# Reshaping a nanobody against a MerR family regulator

A glutamate on one helix of the target, a MerR family transcriptional regulator from Bacillota, lay within reach of all three binding loops of a nanobody. Around it were further acidic residues and a nonpolar patch.

Target sequence: MSTIKEVSAESGISPYTLRYYEREGILPGVKRDPSGNRLYDEESLEWLNFILALRSTGMPLAKIKEYVDLYREGESTLKKRKQMMLEHKKKVEKDLAETYRYLEQINYKLALYDLQEKGAFLKLP

Starting nanobody sequence: QVQLQESGGGLVQPGSSLRLSCAASGFMFTFYYMAWVRQAPGKGPEWVSSISRRGSKTWYATSVKGRFSISRDNPSKTLYLQMNSLRPEDSAVYYCARLKYSGFLIQIDYRGQGTQVTVSS

Computed backbone of the complex, before any changes:
Amino acid sequence: MSTIKEVSAESGISPYTLRYYEREGILPGVKRDPSGNRLYDEESLEWLNFILALRSTGMPLAKIKEYVDLYREGESTLKKRKQMMLEHKKKVEKDLAETYRYLEQINYKLALYDLQEKGAFLKLP
Amino acid sequence: QVQLQESGGGLVQPGSSLRLSCAASGFMFTFYYMAWVRQAPGKGPEWVSSISRRGSKTWYATSVKGRFSISRDNPSKTLYLQMNSLRPEDSAVYYCARLKYSGFLIQIDYRGQGTQVTVSS
């Protein structure tokens, strides 16, 4: 079992955020010692890693909570959980396409600078 | 400072057994999955085995499954690899490695200096 201080130090997540995740039902199954201090077992740490992975892809906390709630209902929600992930994939794909378009614009501008450095182009901002 | 120190390698004959140990320090051992990786001369690194934080789940490369056994003792912060029925192709430097999540991926973030295992007649 790990304390909130230990988990915070190793994960880089503030104790405030860890308490927030528990309070909001995002991080399930956090246990307590007899004095009321939070204790994290292996399952809690796997959940934390999974939550952090979803956050790193831009999934909103409300959607992560919905996913956790579905998971805790059991295997009957497997298809719903897959559908949530497919919808998130579509959103990430849309964001990727937008970011790629921005990159193409930047690359075009860099190519113009390359031409300007060779004296083949008019002065630009 | 993260430290991983392997020991227990040596020169043995085919069919012999060896037990490797890895002493860990400078980090919360129970927070991490651990692994063994080996590297033979002129080859790239090869994953051998991994173990979950509590040791409840273990994974093995197909080349070693049934012959090697990974374990850990969390109170002493020690990782083990029991290697049975050793073959010449098991000859390599064996590294203890710490695994860390990066998003959905799990990757090596630290490894030790290694211990040489040589299986030769």

All structures and binding outcomes here were predicted by a model, not measured in an assay. Residues are numbered sequentially along each chain, not by an antibody scheme.

At the start, the binder's Tyr33 (CDR1), Arg53 (CDR2) and Tyr101 (CDR3) met that glutamate, Glu46. CDR1 also covered the target's Glu10, and CDR3 reached the nonpolar patch. Each variant was built on the current lead, the best design up to that point, and compared with it.

## F104Y

Phe104 in CDR3, which rested on the target's Phe50, Ala53 and Leu54, became tyrosine. Against the starting design, F104Y was predicted to bind more weakly and was dropped. The variant could not be placed reliably, but a hydroxyl is plausibly costly to bury against nonpolar side chains that cannot replace its hydrogen bonds to water.

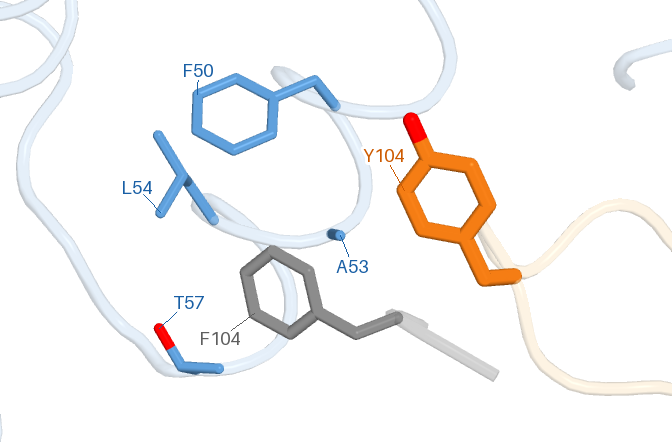
F104Y laid onto the earlier design's pose, with the old side chain gray, the new one orange, and target Phe50, Ala53, Leu54 and Thr57 blue. Each close-up shows one of several predicted models, with close polar atoms joined by dashes; some don't hold up in repeat predictions, and the text doesn't count them.

## M28L/F104G

Leucine replaced Met28 in CDR1, which lay against the target's Glu6 and Glu10, and glycine replaced Phe104 over the nonpolar patch. With M28L/F104G, the modelled grip on the target was worse, and the pair was set aside. No dependable pose emerged. Losing the ring's hydrophobic contact was a likely cause, though this variant did not separate the substitutions.

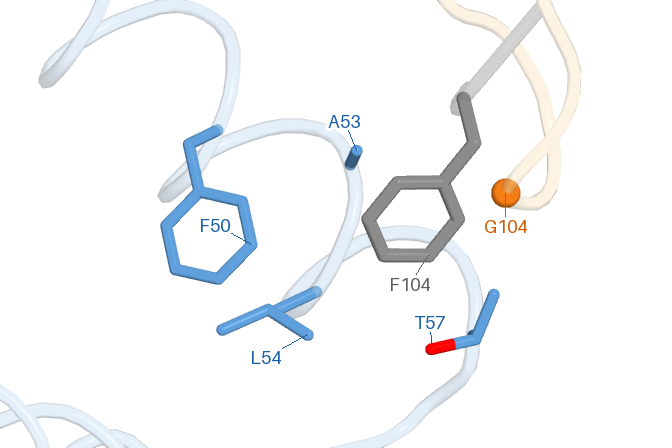
F104G beside target Phe50, Ala53, Leu54 and Thr57.

## S52Y/R54L

In CDR2, Ser52 became tyrosine and Arg54 became leucine. The serine had only brushed the target's Glu42, and the arginine its Met1, Asp41 and Glu42. Under S52Y/R54L, the interface was expected to weaken, so neither was kept. The binding geometry was uncertain. A bulky ring may have crowded the loop, or a positive charge may have been missed near the acidic residues.

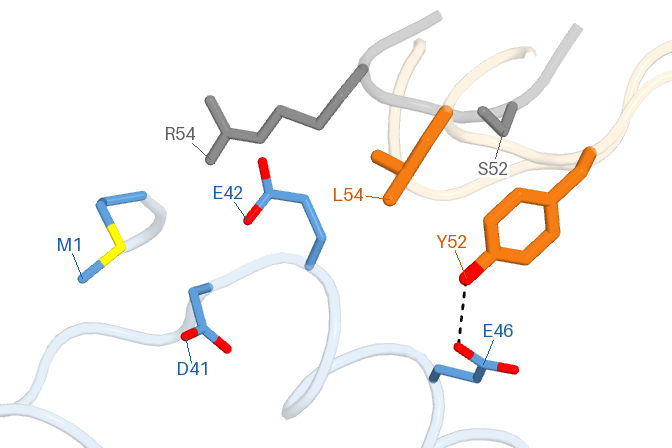
S52Y/R54L with target Met1, Asp41, Glu42 and Glu46.

## Y32K/R53K

Lysine replaced both Tyr32 in CDR1 and Arg53 in CDR2. The tyrosine had leaned on the target's Glu10 and hydrogen-bonded to it, while the arginine had touched target Glu42 and Leu45 and formed a salt bridge with Glu46. Relative to the current lead, Y32K/R53K weakened the predicted interaction and was discarded. No pose could be trusted, but the result suggested that positive charge near an acidic surface does not necessarily make up for lost shape and hydrogen bonding.

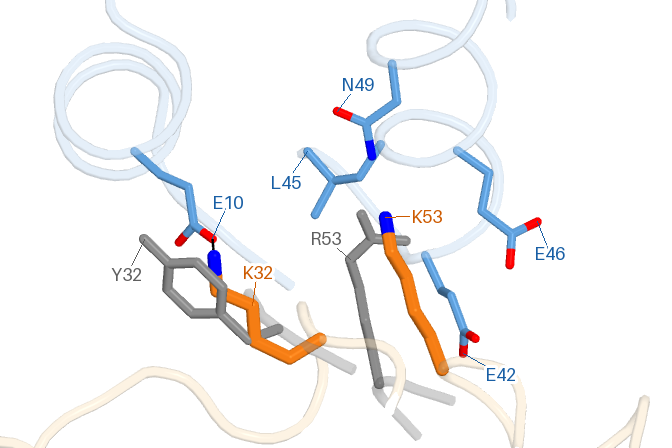
Y32K/R53K with target Glu10, Glu42, Leu45, Glu46 and Asn49.

## I106Y

Ile106 in CDR3, which had no consistent contact with the target, became tyrosine. Compared with the starting design, I106Y was computed to bind more strongly and became the current lead.

Tyr106 lay against the target's Glu46 and hydrogen-bonded to it. Elsewhere in the loop, Tyr101 gave up its own bond to that glutamate, and Phe104 reached target Thr57. The gain may therefore have come from how the ring seated CDR3 as a whole.

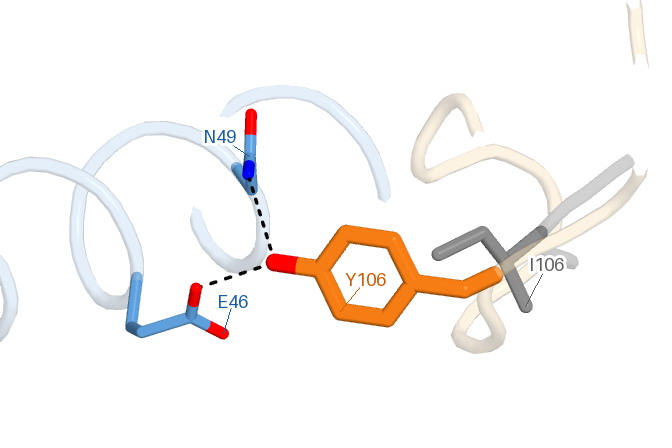
I106Y beside target Glu46 and Asn49.

## Y101N/Y106F

In CDR3, asparagine replaced Tyr101, which rested on the target's Asn49 and Phe50, and phenylalanine replaced Tyr106, the hydrogen-bond partner of target Glu46. With Y101N/Y106F, the binder was predicted to grip far worse, so both tyrosines stayed. The model found no convincing placement. The loss of a ring at 101, of a hydroxyl at 106, or of both could have been responsible.

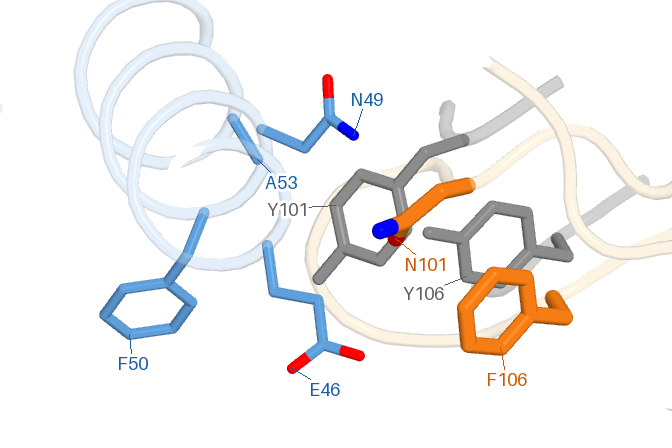
Y101N/Y106F with target Glu46, Asn49, Phe50 and Ala53.

## M28L/S56I

Met28 in CDR1, against the target's Glu6 and Glu10, became leucine, and Ser56 in CDR2, with no lasting target contact, became isoleucine. Under M28L/S56I, the modelled interface grew stronger, and both substitutions joined I106Y in the current lead.

Leu28 kept methionine's contacts and added a backbone hydrogen bond to target Glu10. Ile56 found no regular partner, and the binder's Tyr106 stopped resting against target Glu46. The less flexible leucine may have steadied CDR1, but this pair alone could not assign the credit.

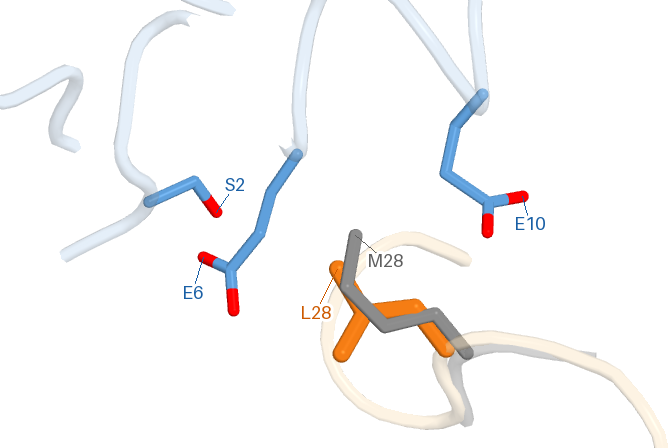
M28L beside target Ser2, Glu6 and Glu10.

## R53H

Histidine replaced Arg53 in CDR2, which by now touched the target's Glu42 and Leu45 and formed salt bridges with Glu42 and Glu46. Relative to the current lead, R53H strengthened the predicted interaction and was carried forward.

His53 nestled against target Glu42, Leu45 and Glu46, with a backbone hydrogen bond to Glu42. In CDR1, Thr30 gained a hydrogen bond to target Ser2, Phe31 shifted from target Val7 to Ser11, and Tyr33 settled onto target Glu46. The binder's Tyr106 lost its bond to that glutamate. A compact ring probably allowed a fit that outweighed the salt bridges.

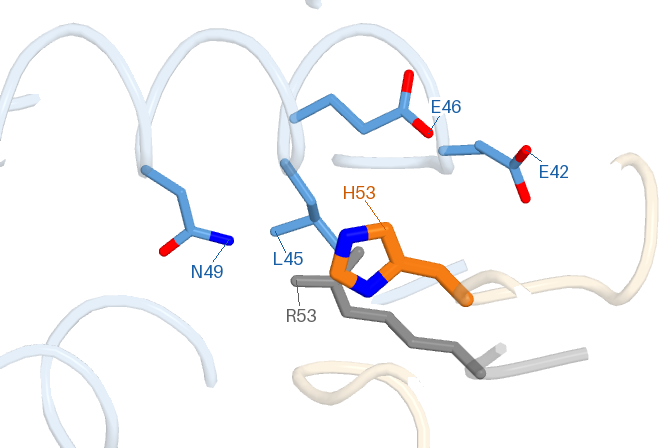
R53H with target Glu42, Leu45, Glu46 and Asn49.

## Y106K

Tyr106 in CDR3, now only grazing the target's Glu46, became lysine. Against the current lead, Y106K was far weaker in predicted binding and was dropped. Lys106 made no persistent contact despite the nearby acid. The binder's His53 lost its backbone bond to target Glu42, and its Tyr101 left target Phe50 and Ala53. The ring at 106 may thus have helped hold CDR3 in shape.

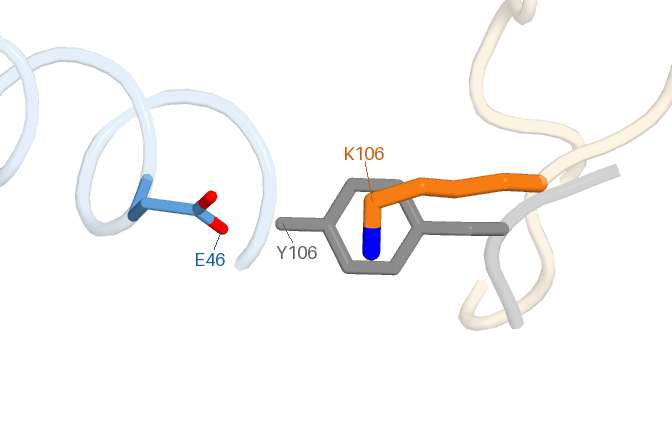
Y106K beside target Glu46.

## K57R

Lys57 in CDR2, which formed a salt bridge with the target's Glu46, became arginine. With K57R, the computed grip was worse, so lysine stayed. Arg57 bridged to target Glu42 as well as Glu46, but the backbone bond between binder His53 and target Glu42 disappeared. The larger charged group may have gained its ion pairing at the expense of the loop's fit.

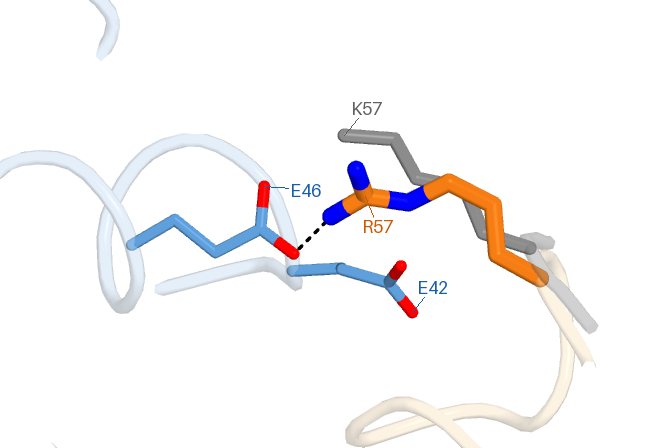
K57R with target Glu42 and Glu46.

## H53R/I56G

In CDR2, His53 returned to arginine and Ile56 became glycine. The histidine had sat against the target's Glu42, Leu45 and Glu46, and the isoleucine had by now come to rest on Glu42. Under H53R/I56G, the interface was predicted to weaken, and the current lead stood.

Arg53 regained a salt bridge to target Glu46 but lacked the backbone bond to Glu42, and Gly56 had no stable contact. Binder Tyr106 bonded to target Glu46 again, while CDR1 regained target Val7 but lost contacts with Ser2, Glu10 and Ser11. This looked like a reversal of the fit seen with histidine, although either substitution could have contributed.

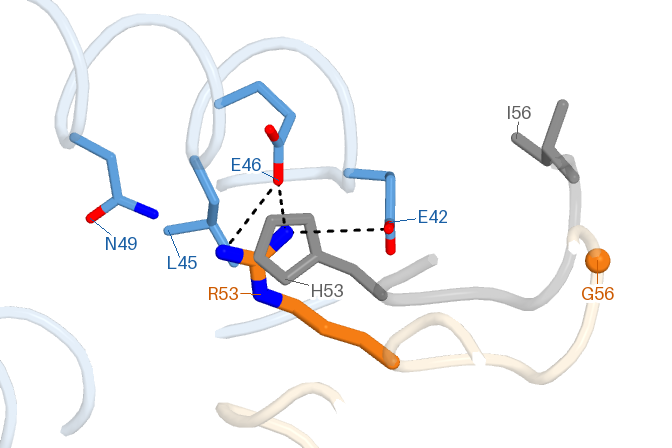
H53R/I56G with target Glu42, Leu45, Glu46 and Asn49.

## F27S

Phe27 in CDR1, in only marginal contact with the target's Glu10, became serine. Relative to the current lead, F27S made the modelled interaction far weaker and was rejected. Ser27 touched that glutamate just as lightly, so the contacts did not explain the drop. An aromatic residue here often anchors CDR1 to the nanobody's core, and that support may have been lost.

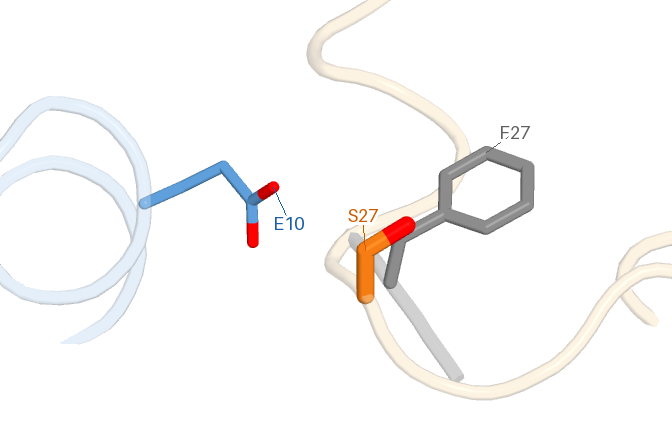
F27S beside target Glu10.

## I56G

Ile56 in CDR2, lying against the target's Glu42, became glycine with no accompanying change. Compared with the current lead, I56G was expected to bind more weakly, and isoleucine was retained. Gly56 only skimmed the glutamate. Isoleucine probably helped by covering the nonpolar stem of that side chain, by stiffening the loop, or both.

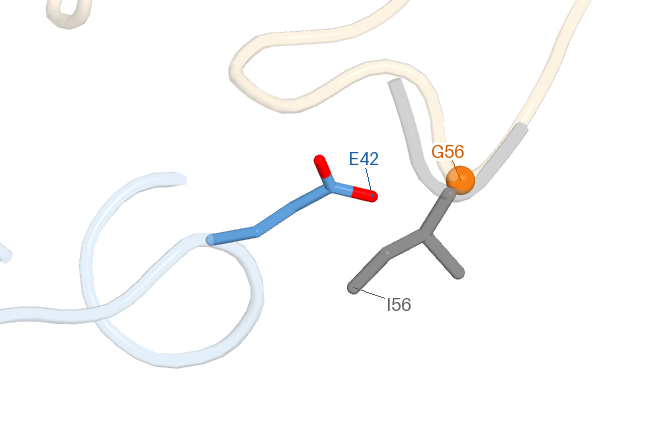
I56G beside target Glu42.

## I56M/R98K

Methionine replaced Ile56 in CDR2, against the target's Glu42, and lysine replaced Arg98 in CDR3, which scarcely reached target Glu10. With I56M/R98K, the predicted grip was worse, and neither was adopted.

Met56 still lay on target Glu42, while Lys98 had no regular partner. Binder Phe31 gained contact with target Val7, but the hydrogen bonds from binder Thr30 to target Ser2 and from binder His53 to target Glu42 were lost. Either substitution might have shifted the loops.

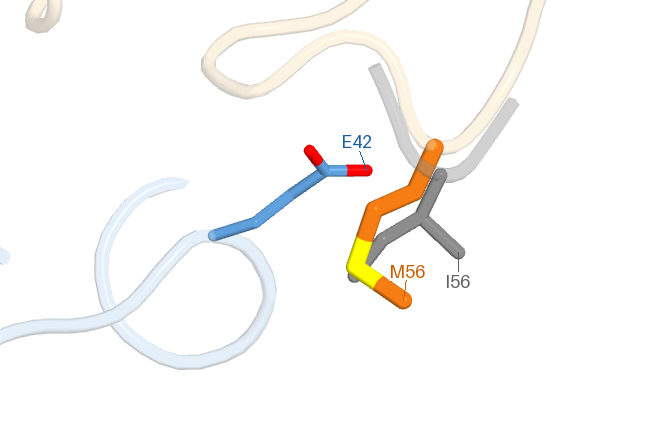
I56M beside target Glu42.

## L28M

Leu28 in CDR1, which touched the target's Glu6 and Glu10 and had a backbone bond to the latter, returned to methionine. Under L28M, the computed interface became weaker, so leucine stayed. Met28 kept those contacts and also reached target Val7, yet binder His53 lost its backbone bond to target Glu42. This isolated change supported leucine's own contribution, perhaps because its shorter, branched side chain let the whole binder sit better.

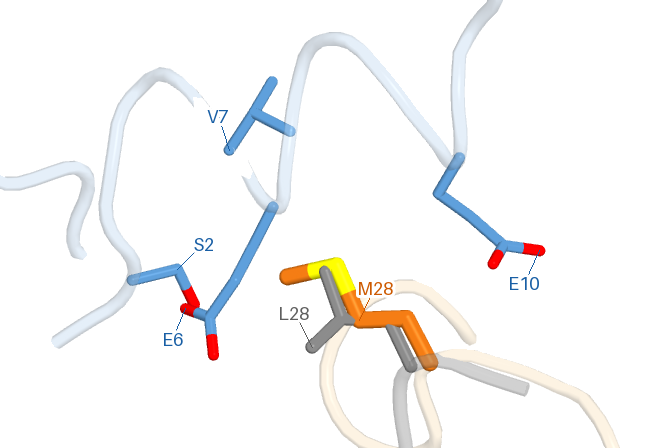
L28M with target Ser2, Glu6, Val7 and Glu10.

## The resulting design: M28L/R53H/S56I/I106Y

The best design overall carried M28L/R53H/S56I/I106Y. It was predicted to bind far better than the start, with moderate confidence in the modelled interface.

Final sequence: QVQLQESGGGLVQPGSSLRLSCAASGFLFTFYYMAWVRQAPGKGPEWVSSISHRGIKTWYATSVKGRFSISRDNPSKTLYLQMNSLRPEDSAVYYCARLKYSGFLYQIDYRGQGTQVTVSS

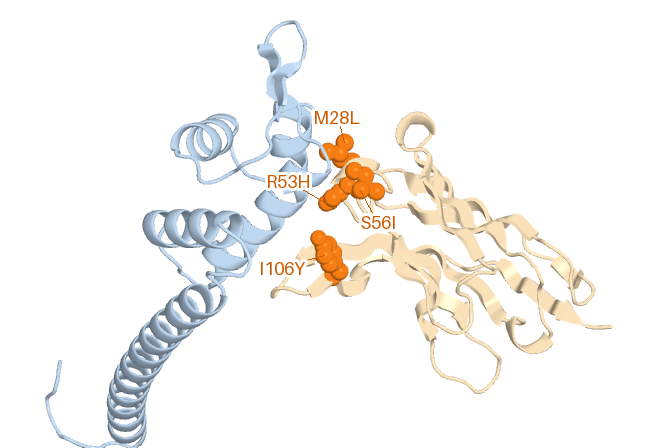
The whole final complex, with the target pale blue, the binder pale orange and the side chains that differ from the start as orange spheres.

## What this target wants from a binder

Along the target's first helix, the predictions favored a branched leucine at binder position 28, against target Glu6 and Glu10. The binder's Phe31 and Tyr32 supplied aromatic contacts beside it, and its Thr30 bonded to target Ser2, though none of these three was varied alone.

Around target Glu42 and Glu46, they favored close fit over added salt bridges: compact His53, branched Ile56 and lysine at 57, accompanied by hydrogen bonds from the binder's Tyr33 and Ser52 and a backbone bond involving Arg54. Over target Phe50, Ala53 and Leu54, they favored the nonpolar ring of binder Phe104, with Tyr101 alongside. They also favored keeping the binder's aromatic Phe27 and Tyr106, although both hardly touched the target.

The predictions argued against a hydroxyl at binder position 104, methionine at 28, arginine at 53 or 57, and glycine at 56. Among single substitutions, the largest predicted losses came from trading the rings at 27 and 106 for a small polar or a charged side chain.